The target is a tail assembly chaperone from Bacillaceae, or possibly one domain of it.

Target sequence: MAELIIDDKTYQAKATFKFEKLANERYSESGGQDIGGFMSIYLGLLQFDSLSLLAFWDCALQHYKKDRPSIDAIEDKLEELIEEDSEQPFKDVFGVLDDSGFFRKRVKDIWTELEKEEPEREEETPEQAKEREDQKKMIEFMKKRREELKEQTSTK

Starting binder: MSEREELEEIANRLPMAIAFEILGFRKKKREIEENGEELSEEDLELEAEIKKKLREFVDLLDELEEAEEEQ

Backbone model:
Amino acid sequence: MAELIIDDKTYQAKATFKFEKLANERYSESGGQDIGGFMSIYLGLLQFDSLSLLAFWDCALQHYKKDRPSIDAIEDKLEELIEEDSEQPFKDVFGVLDDSGFFRKRVKDIWTELEKEEPEREEETPEQAKEREDQKKMIEFMKKRREELKEQTSTK
Amino acid sequence: MSEREELEEIANRLPMAIAFEILGFRKKKREIEENGEELSEEDLELEAEIKKKLREFVDLLDELEEAEEEQ
């Protein structure tokens, strides 16, 4: 469970329809129209993109009404957290999307598509073999990043 | 900032941009092939550009591995 504490109030992140609606309305532009707001935020978290972390909290707190913190308050708090630890704020929230029952199919579809191997060719050139190897290396790097973000390292 | 730290920051951002391009292109290629068609000249150029970016990323990973071995 990811939480954000602002002015002694605790706010819990949730993966909801309100998350998705705002993400599509406000944040799909950063990742292009073909990928949607969820994908843009998800992949942005994998890149340690601070604007994607802000977008995450903006969307994740939409289930609050009058008690919702302002975007400026969220920005100020995230700046403080990132300055203290440049990676932990991303690790703290990634599971809200990656382990979400609500987003499960989309997360599965992303990784299934990335992990697809092209069919083996009977007469493969050395260049084609190298291209397949390159893609495999990239996918392995991305898999390691996903596992790194899922790792809960309690240092503070 | 050390050369290794710079390379790691660049590597952190490259794979996700390439993933967007790969996912989009694979979907387009699958649709073209399901229709019994062939890739256009523009599609072949896009595929080549994606492969070039992927090669550049892998070269960066190899540089990071070499830097780690030198300790």
């Amino acid at each position: 469970m990811a939480e954000l504490i602002i002015d002694d109030k605790t706010y819990q992140a949730k993966a909801t329809f309100k998350f998705e609606k705002l993400a599509n309305e406000r944040y799909s532009e950063s990742g292009g129209q073909d990928i949607g707001g969820f994908m843009s935020i998800y992949l942005g978290l994998l890149q340690f993109d601070s604007l994607s972390l802000l977008a995450f909290w903006d969307c994740a707190l939409q289930h609050y009404k009058k008690d919702r913190p302002s975007i400026d308050a969220i920005e100020d708090k995230l700046e403080e957290l990132i300055e203290e630890d440049s990676e932990q704020p991303f690790k703290d929230v990634f599971g809200v999307l990656d382990d979400s029952g609500f987003f499960r199919k989309r997360v599965k579809d992303i990784w299934t598509e990335l992990e697809k191997e092209e069919p083996e060719r009977e007469e493969e050139t050395p260049e084609q073999a190298k291209e397949r190897e390159d893609q495999k290396k990239m996918i392995e790097f991305m898999k390691k990043r996903r596992e790194e973000l899922k790792e809960q390292t309690s240092t503070k | 900032m050390s050369e290794r730290e710079e390379l790691e920051e660049i590597a952190n951002r490259l794979p996700m941009a390439i993933a967007f391009e790969i996912l989009g292109f694979r979907k387009k290629k699958r649709e073209i092939e399901e229709n019994g068609e062939e890739l256009s000249e523009e599609d072949l150029e896009l595929e080549a550009e994606i492969k070039k970016k992927l090669r550049e990323f892998v070269d960066l990973l190899d540089e990071l591995e070499e830097a780690e071995e030198e300790q």

Every structure and binding effect described here is a computed prediction, with nothing measured.

Q: What happens with A11Y in the binder's first helix and L54S in its second?

A: The mutant is far inferior to the starting design by the score. Ala11 only grazed the target's Phe141, while Leu54 lay against its Asp134, Gln135 and Met138. No reliable pose emerges, so new contacts cannot be read. Serine may supply too little nonpolar surface, or tyrosine may fit poorly.

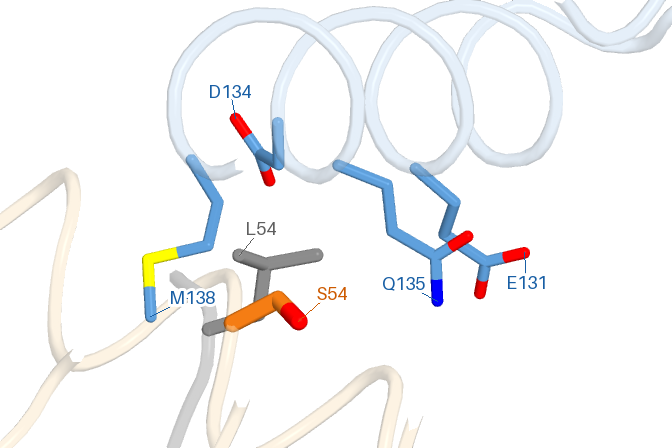
L54S near target Glu131, Asp134, Gln135 and Met138, with the old side chain gray, the new orange and the target's residues blue. Only one of the repeated predictions is pictured each time, with dashes for its possible hydrogen bonds; some don't hold up in repeat predictions, and the text doesn't count them.

Q: How do R13K in the first helix and R55K in the second fare?

A: By the score, this mutant is inferior. Position 13 scarcely reaches the target either way, but Lys55 loses arginine's salt bridge to the target's Asp134. Positive charge alone may not replace arginine's reach and forked tip.

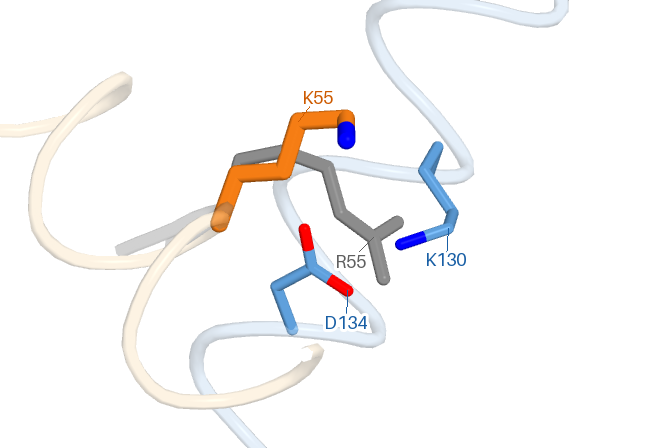
R55K with target Lys130 and Asp134.

Q: What about K51V and R55P, both in the second helix?

A: The pair is inferior by the score. Salt bridges to the target's Glu131 and Asp134 disappear, and neither replacement makes steady contact. Proline may also strain the helix.

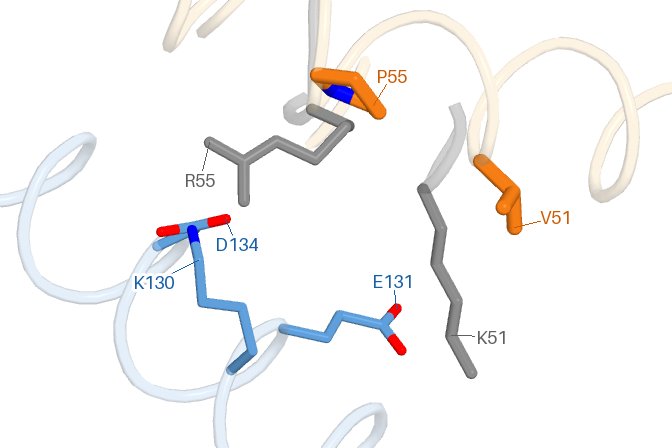
R55P and K51V with target Lys130, Glu131 and Asp134.

Q: Suppose R13Y accompanies a charge reversal, R55D?

A: The score rates this mutant inferior. Tyr13 only brushes the target's Gln47 and Phe48. Asp55 pairs with the target's Lys130 but sits near its negative Asp134, so repulsion may offset the new bridge.

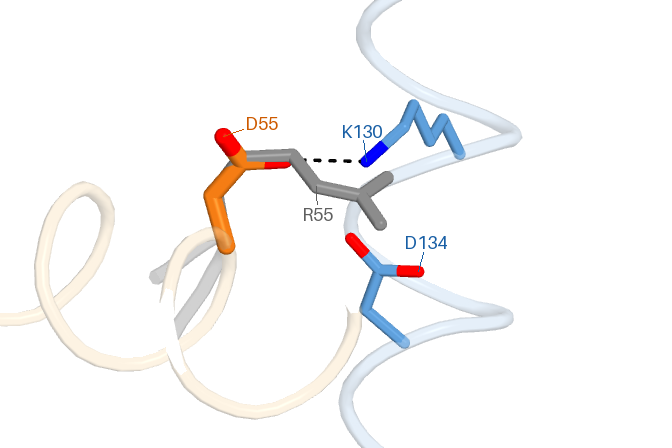
R55D with target Lys130 and Asp134.

Q: What comes of M16A and L54I, one in each helix?

A: The mutant is superior by the score and becomes the working design. Ala16 retains the target's Leu46 and Gln47 but gives up Met142, while Ile54 retains Asp134 and Met138 but gives up Gln135. Binder Phe20 gains the target's Ser40, and binder Ile22 leaves its Met138. The helices may settle more comfortably, though the contacts offer no clear explanation.

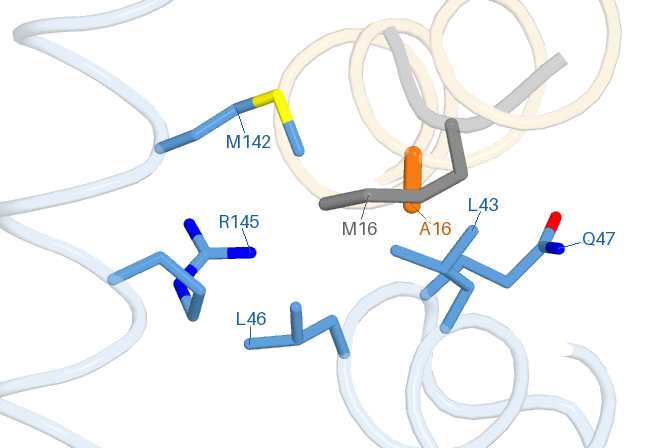
M16A with target Leu43, Leu46, Gln47, Met142 and Arg145.

Q: How does that design respond to R13L and V58Q?

A: It becomes far inferior by the score. Leu13 meets the target's Gln47, as arginine now does. Gln58 keeps the target's Asp134 but loses valine's contact with Lys137, and binder Asp62 loses its bridge to that lysine. Binder Arg55 also loses packing, so the longer, polar glutamine may unsettle this stretch.

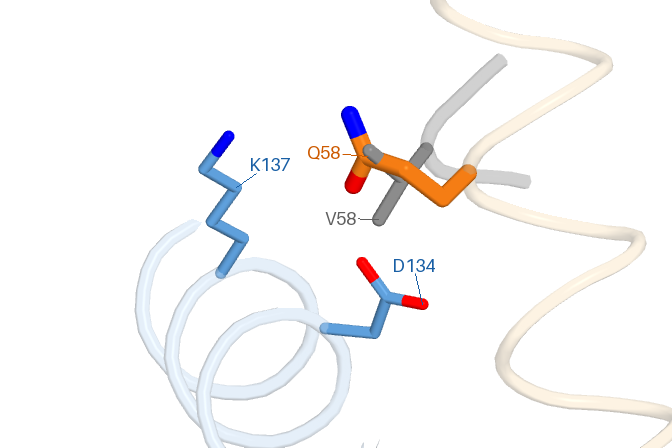
V58Q with target Asp134 and Lys137.

Q: And A11W together with L61I, late in the second helix?

A: This combination is inferior by the score. Trp11 reaches the target's Phe141, but Ile61 barely meets that ring and loses leucine's contact with the target's Lys137. Binder Asn12 also loses its hydrogen bond to the target's Arg145. Isoleucine's earlier branching may suit this spot poorly.

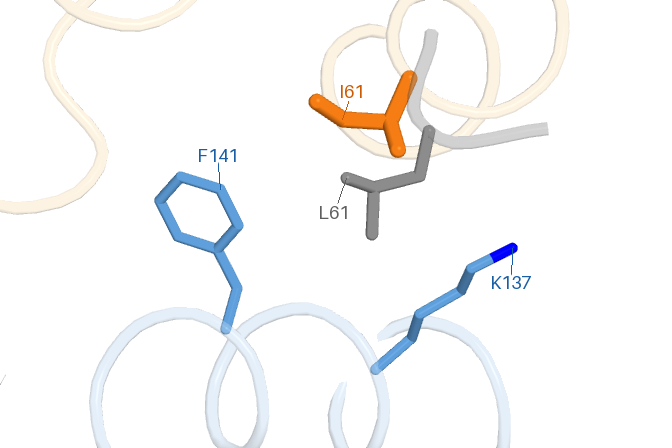
L61I with target Lys137 and Phe141.

Q: What do two aromatic mutations, K51Y and R55W, do?

A: They give a mutant that is inferior by the score. Tyr51 rests on the target's Glu131 and Trp55 on its Lys130, but both original salt bridges vanish, as does binder Asp62's. Packing seems a poor substitute for charge pairing here.

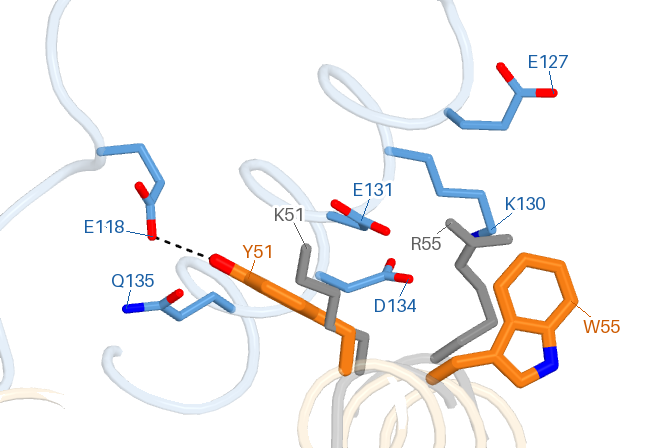
R55W and K51Y with target Lys130, Glu131, Asp134 and their neighbors.

Q: Where do I54Y and D62E, in the second helix, leave us?

A: Roughly level by the score, so the working design stays. Tyr54 adds the target's Gln135 to Asp134 and Met138, while Glu62 loses aspartate's bridge to Lys137. Binder Lys51 switches from the target's Glu131 to Glu118. Gains and losses may cancel.

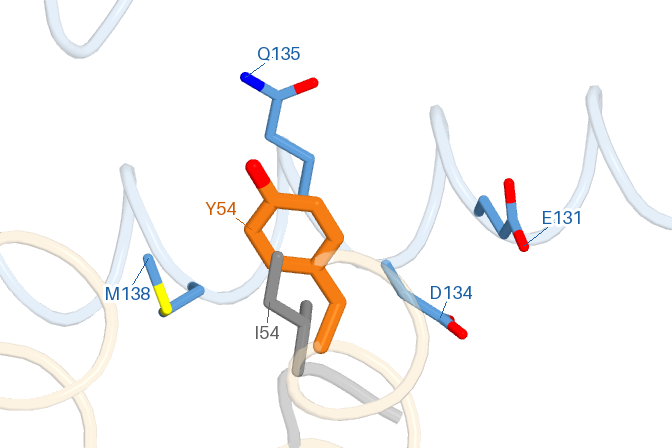
I54Y with target Glu131, Asp134, Gln135 and Met138.

Q: What if both helices receive smaller residues, I18V and F57G?

A: The result is inferior by the score. Ile18 and Phe57 both covered the target's Met138, and Phe57 also met its Phe141. Their replacements only skim Met138, and binder Ile54 loses it too. This hydrophobic patch probably needs more cover, and glycine may loosen the helix.

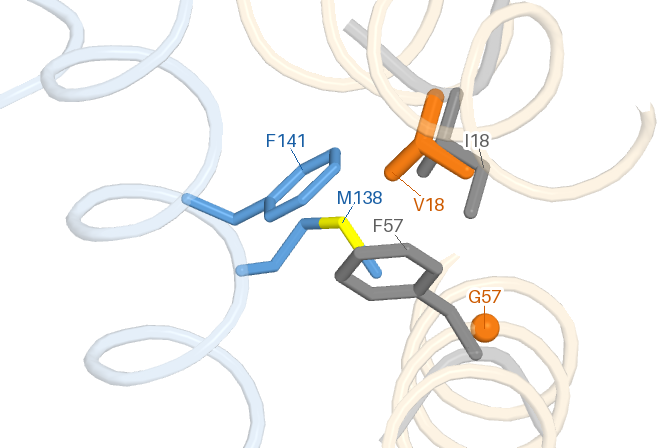
F57G and I18V with target Met138 and Phe141.

Q: How do K51H and R55Y compare with the working design?

A: By the score they are inferior. His51 touches the target's Glu131 and Tyr55 its Lys130, but neither forms a salt bridge. This again suggests that the target's acids prefer positively charged partners.

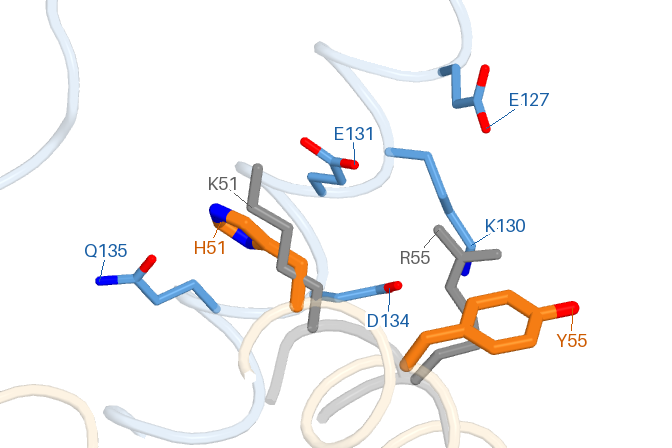
R55Y and K51H with target Lys130, Glu131, Asp134 and their neighbors.

Q: What is the effect of R13A with L61Y?

A: The score marks the mutant as inferior. Ala13 no longer reaches the target's Gln47, and Tyr61 keeps its Phe141 but loses Lys137. Either loss could matter, although both replacements for Leu61 have now given up that lysine.

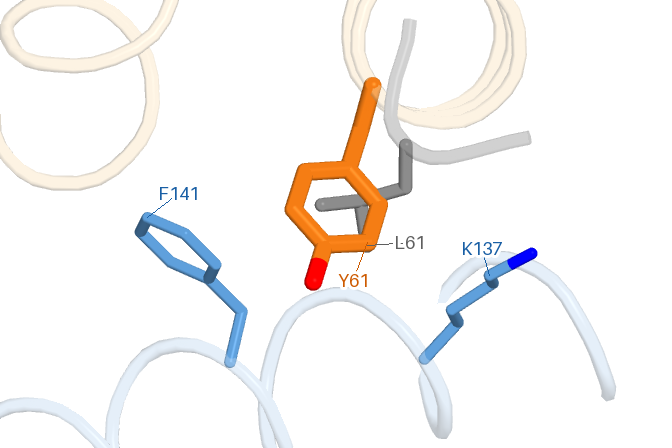
L61Y with target Lys137 and Phe141.

Q: What follows from A11L and P15G, both in the first helix?

A: This mutant, superior by the score, takes over as the working design. Leu11 packs against the target's Phe141, which alanine only grazed. Gly15 surrenders most of proline's contact with the target's Met138, Phe141 and Met142. Elsewhere, binder Ile22 gains the target's Leu114 and binder Glu65 pairs with its Lys137, while Asn12's hydrogen bond is lost. Leucine may fit better than the aromatics, or removing proline may relax the helix.

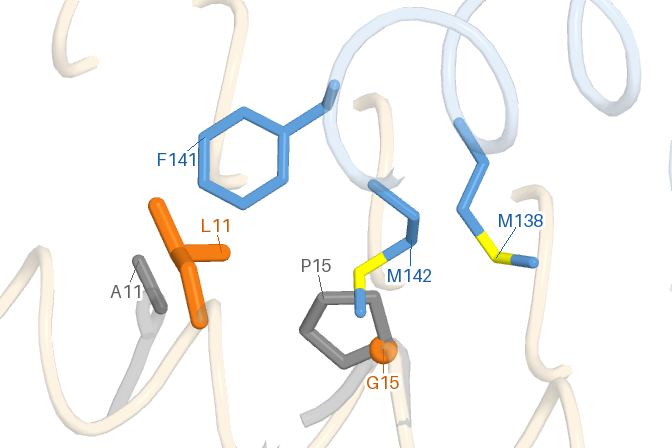
P15G and A11L with target Met138, Phe141 and Met142.

Q: How about K27Y in the first helix with V58G in the second?

A: The score finds them about equal to the working design, which stands. Tyr27 exchanges lysine's hydrogen bond to the target's Asp34 backbone for packing on its Ile35, Met39 and Glu113. Gly58 loses most of valine's contact, so one mutation may compensate for the other.

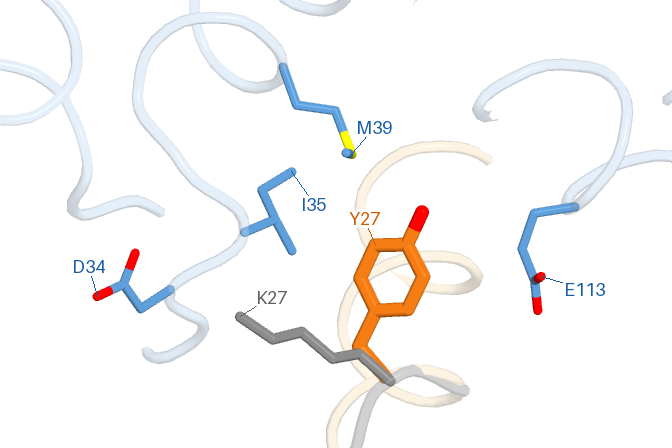
K27Y with target Asp34, Ile35, Met39 and Glu113.

Q: What happens when L23W, in the first helix, joins E65K?

A: Little changes by the score, and neither is adopted. Trp23 meets the same target residues as leucine: Met39, Ile110, Glu113 and Leu114. Lys65 loses glutamate's bridge to the target's Lys137, and binder Asp62's bridge goes too, suggesting that these pairings are not essential.

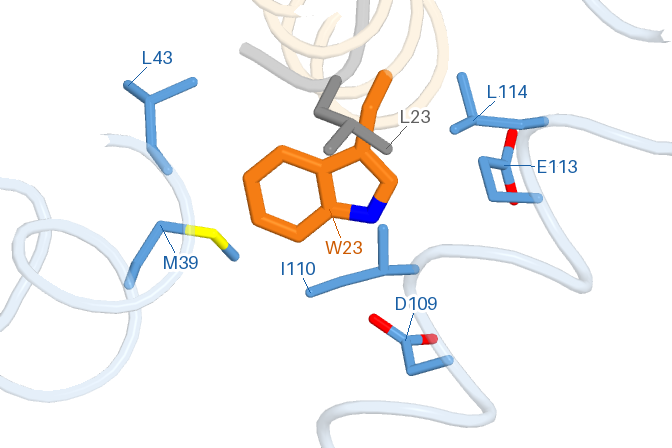
L23W with target Met39, Ile110, Glu113, Leu114 and their neighbors.

Q: What do N12Y and A19M do in the first helix?

A: They are superior by the score, and both enter the working design. Where asparagine made only glancing contact, Tyr12 lies against the target's Phe141, Met142 and Arg145. Met19 extends alanine's contact with the target's Leu114 to Leu43, Trp111 and Met142, and binder Glu9 gains a bridge to Arg145. Both larger side chains plausibly fill vacant hydrophobic space, though their shares cannot be separated.

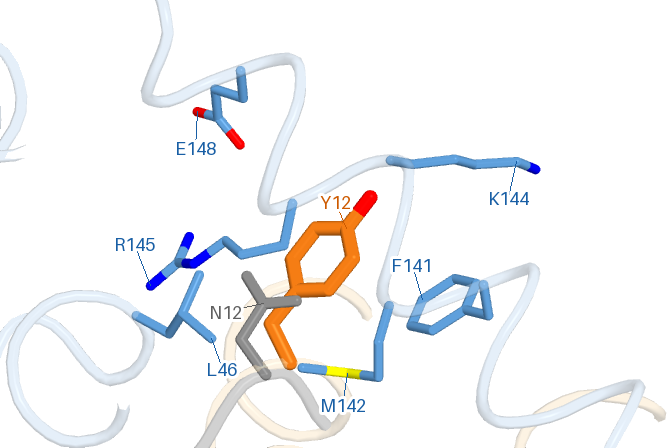
N12Y with target Phe141, Met142, Arg145 and their neighbors.

Q: And N35A with E41P, near the turn between the binder's helices?

A: The mutant is essentially tied by the score and is set aside. Neither position contacts the target steadily before or after, which probably explains the indifference.

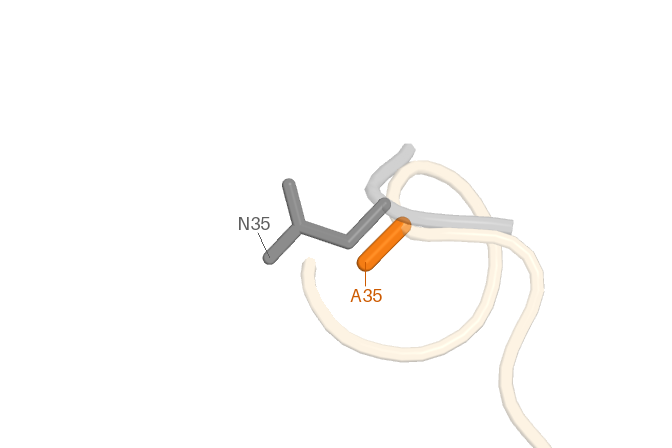
N35A, with no target residue close enough to be drawn.

Q: What results from R13K with G24S in the first helix?

A: By the score it is comparable, and the working design is kept. Lys13 still packs against the target's Gln47 but loses arginine's hydrogen bond to its backbone. Ser24 gains a bond to the target's Gln33 backbone, while binder Arg26 loses one to Lys116. The exchanges may balance.

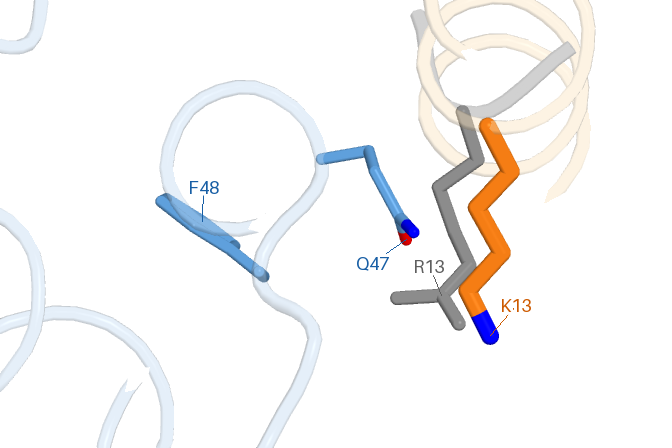
R13K with target Gln47 and Phe48.

The best design overall carries A11L, N12Y, P15G, M16A, A19M and L54I. It is far superior to the start by the score, with a confidently predicted interface.

Final binder: MSEREELEEILYRLGAAIMFEILGFRKKKREIEENGEELSEEDLELEAEIKKKIREFVDLLDELEEAEEEQ

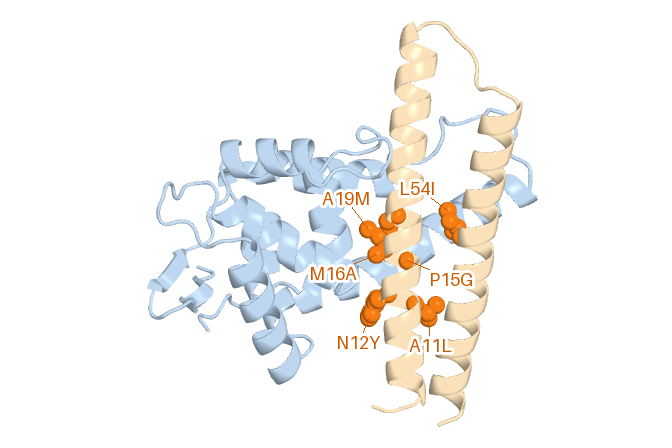
The final complex, with the target pale blue, the binder pale orange and side chains that differ from the start as orange spheres.

Because mutations came in pairs, preferences at single positions remain inferences. The predictions favor nonpolar cover for the target's Met138, Phe141 and Met142, supplied by binder Leu11, Tyr12, Ile18, Ile54, Phe57 and Leu61. Binder Met19, Phe20, Ile22 and Leu23 extend that cover toward the target's Leu43, Trp111 and Leu114, while small residues suit binder positions 15 and 16.

Along the charged edge, the predictions favor binder Lys51 and Arg55 opposite the target's Glu131 and Asp134. Binder Arg26 and Arg30 pair with its Glu113, and the acids facing its Lys137 seem more dispensable. The changes to avoid, on these predictions, are replacing Arg55 or Leu61, shrinking Ile18 and Phe57 together, and introducing Ser54, Gln58 or a large aromatic at position 11.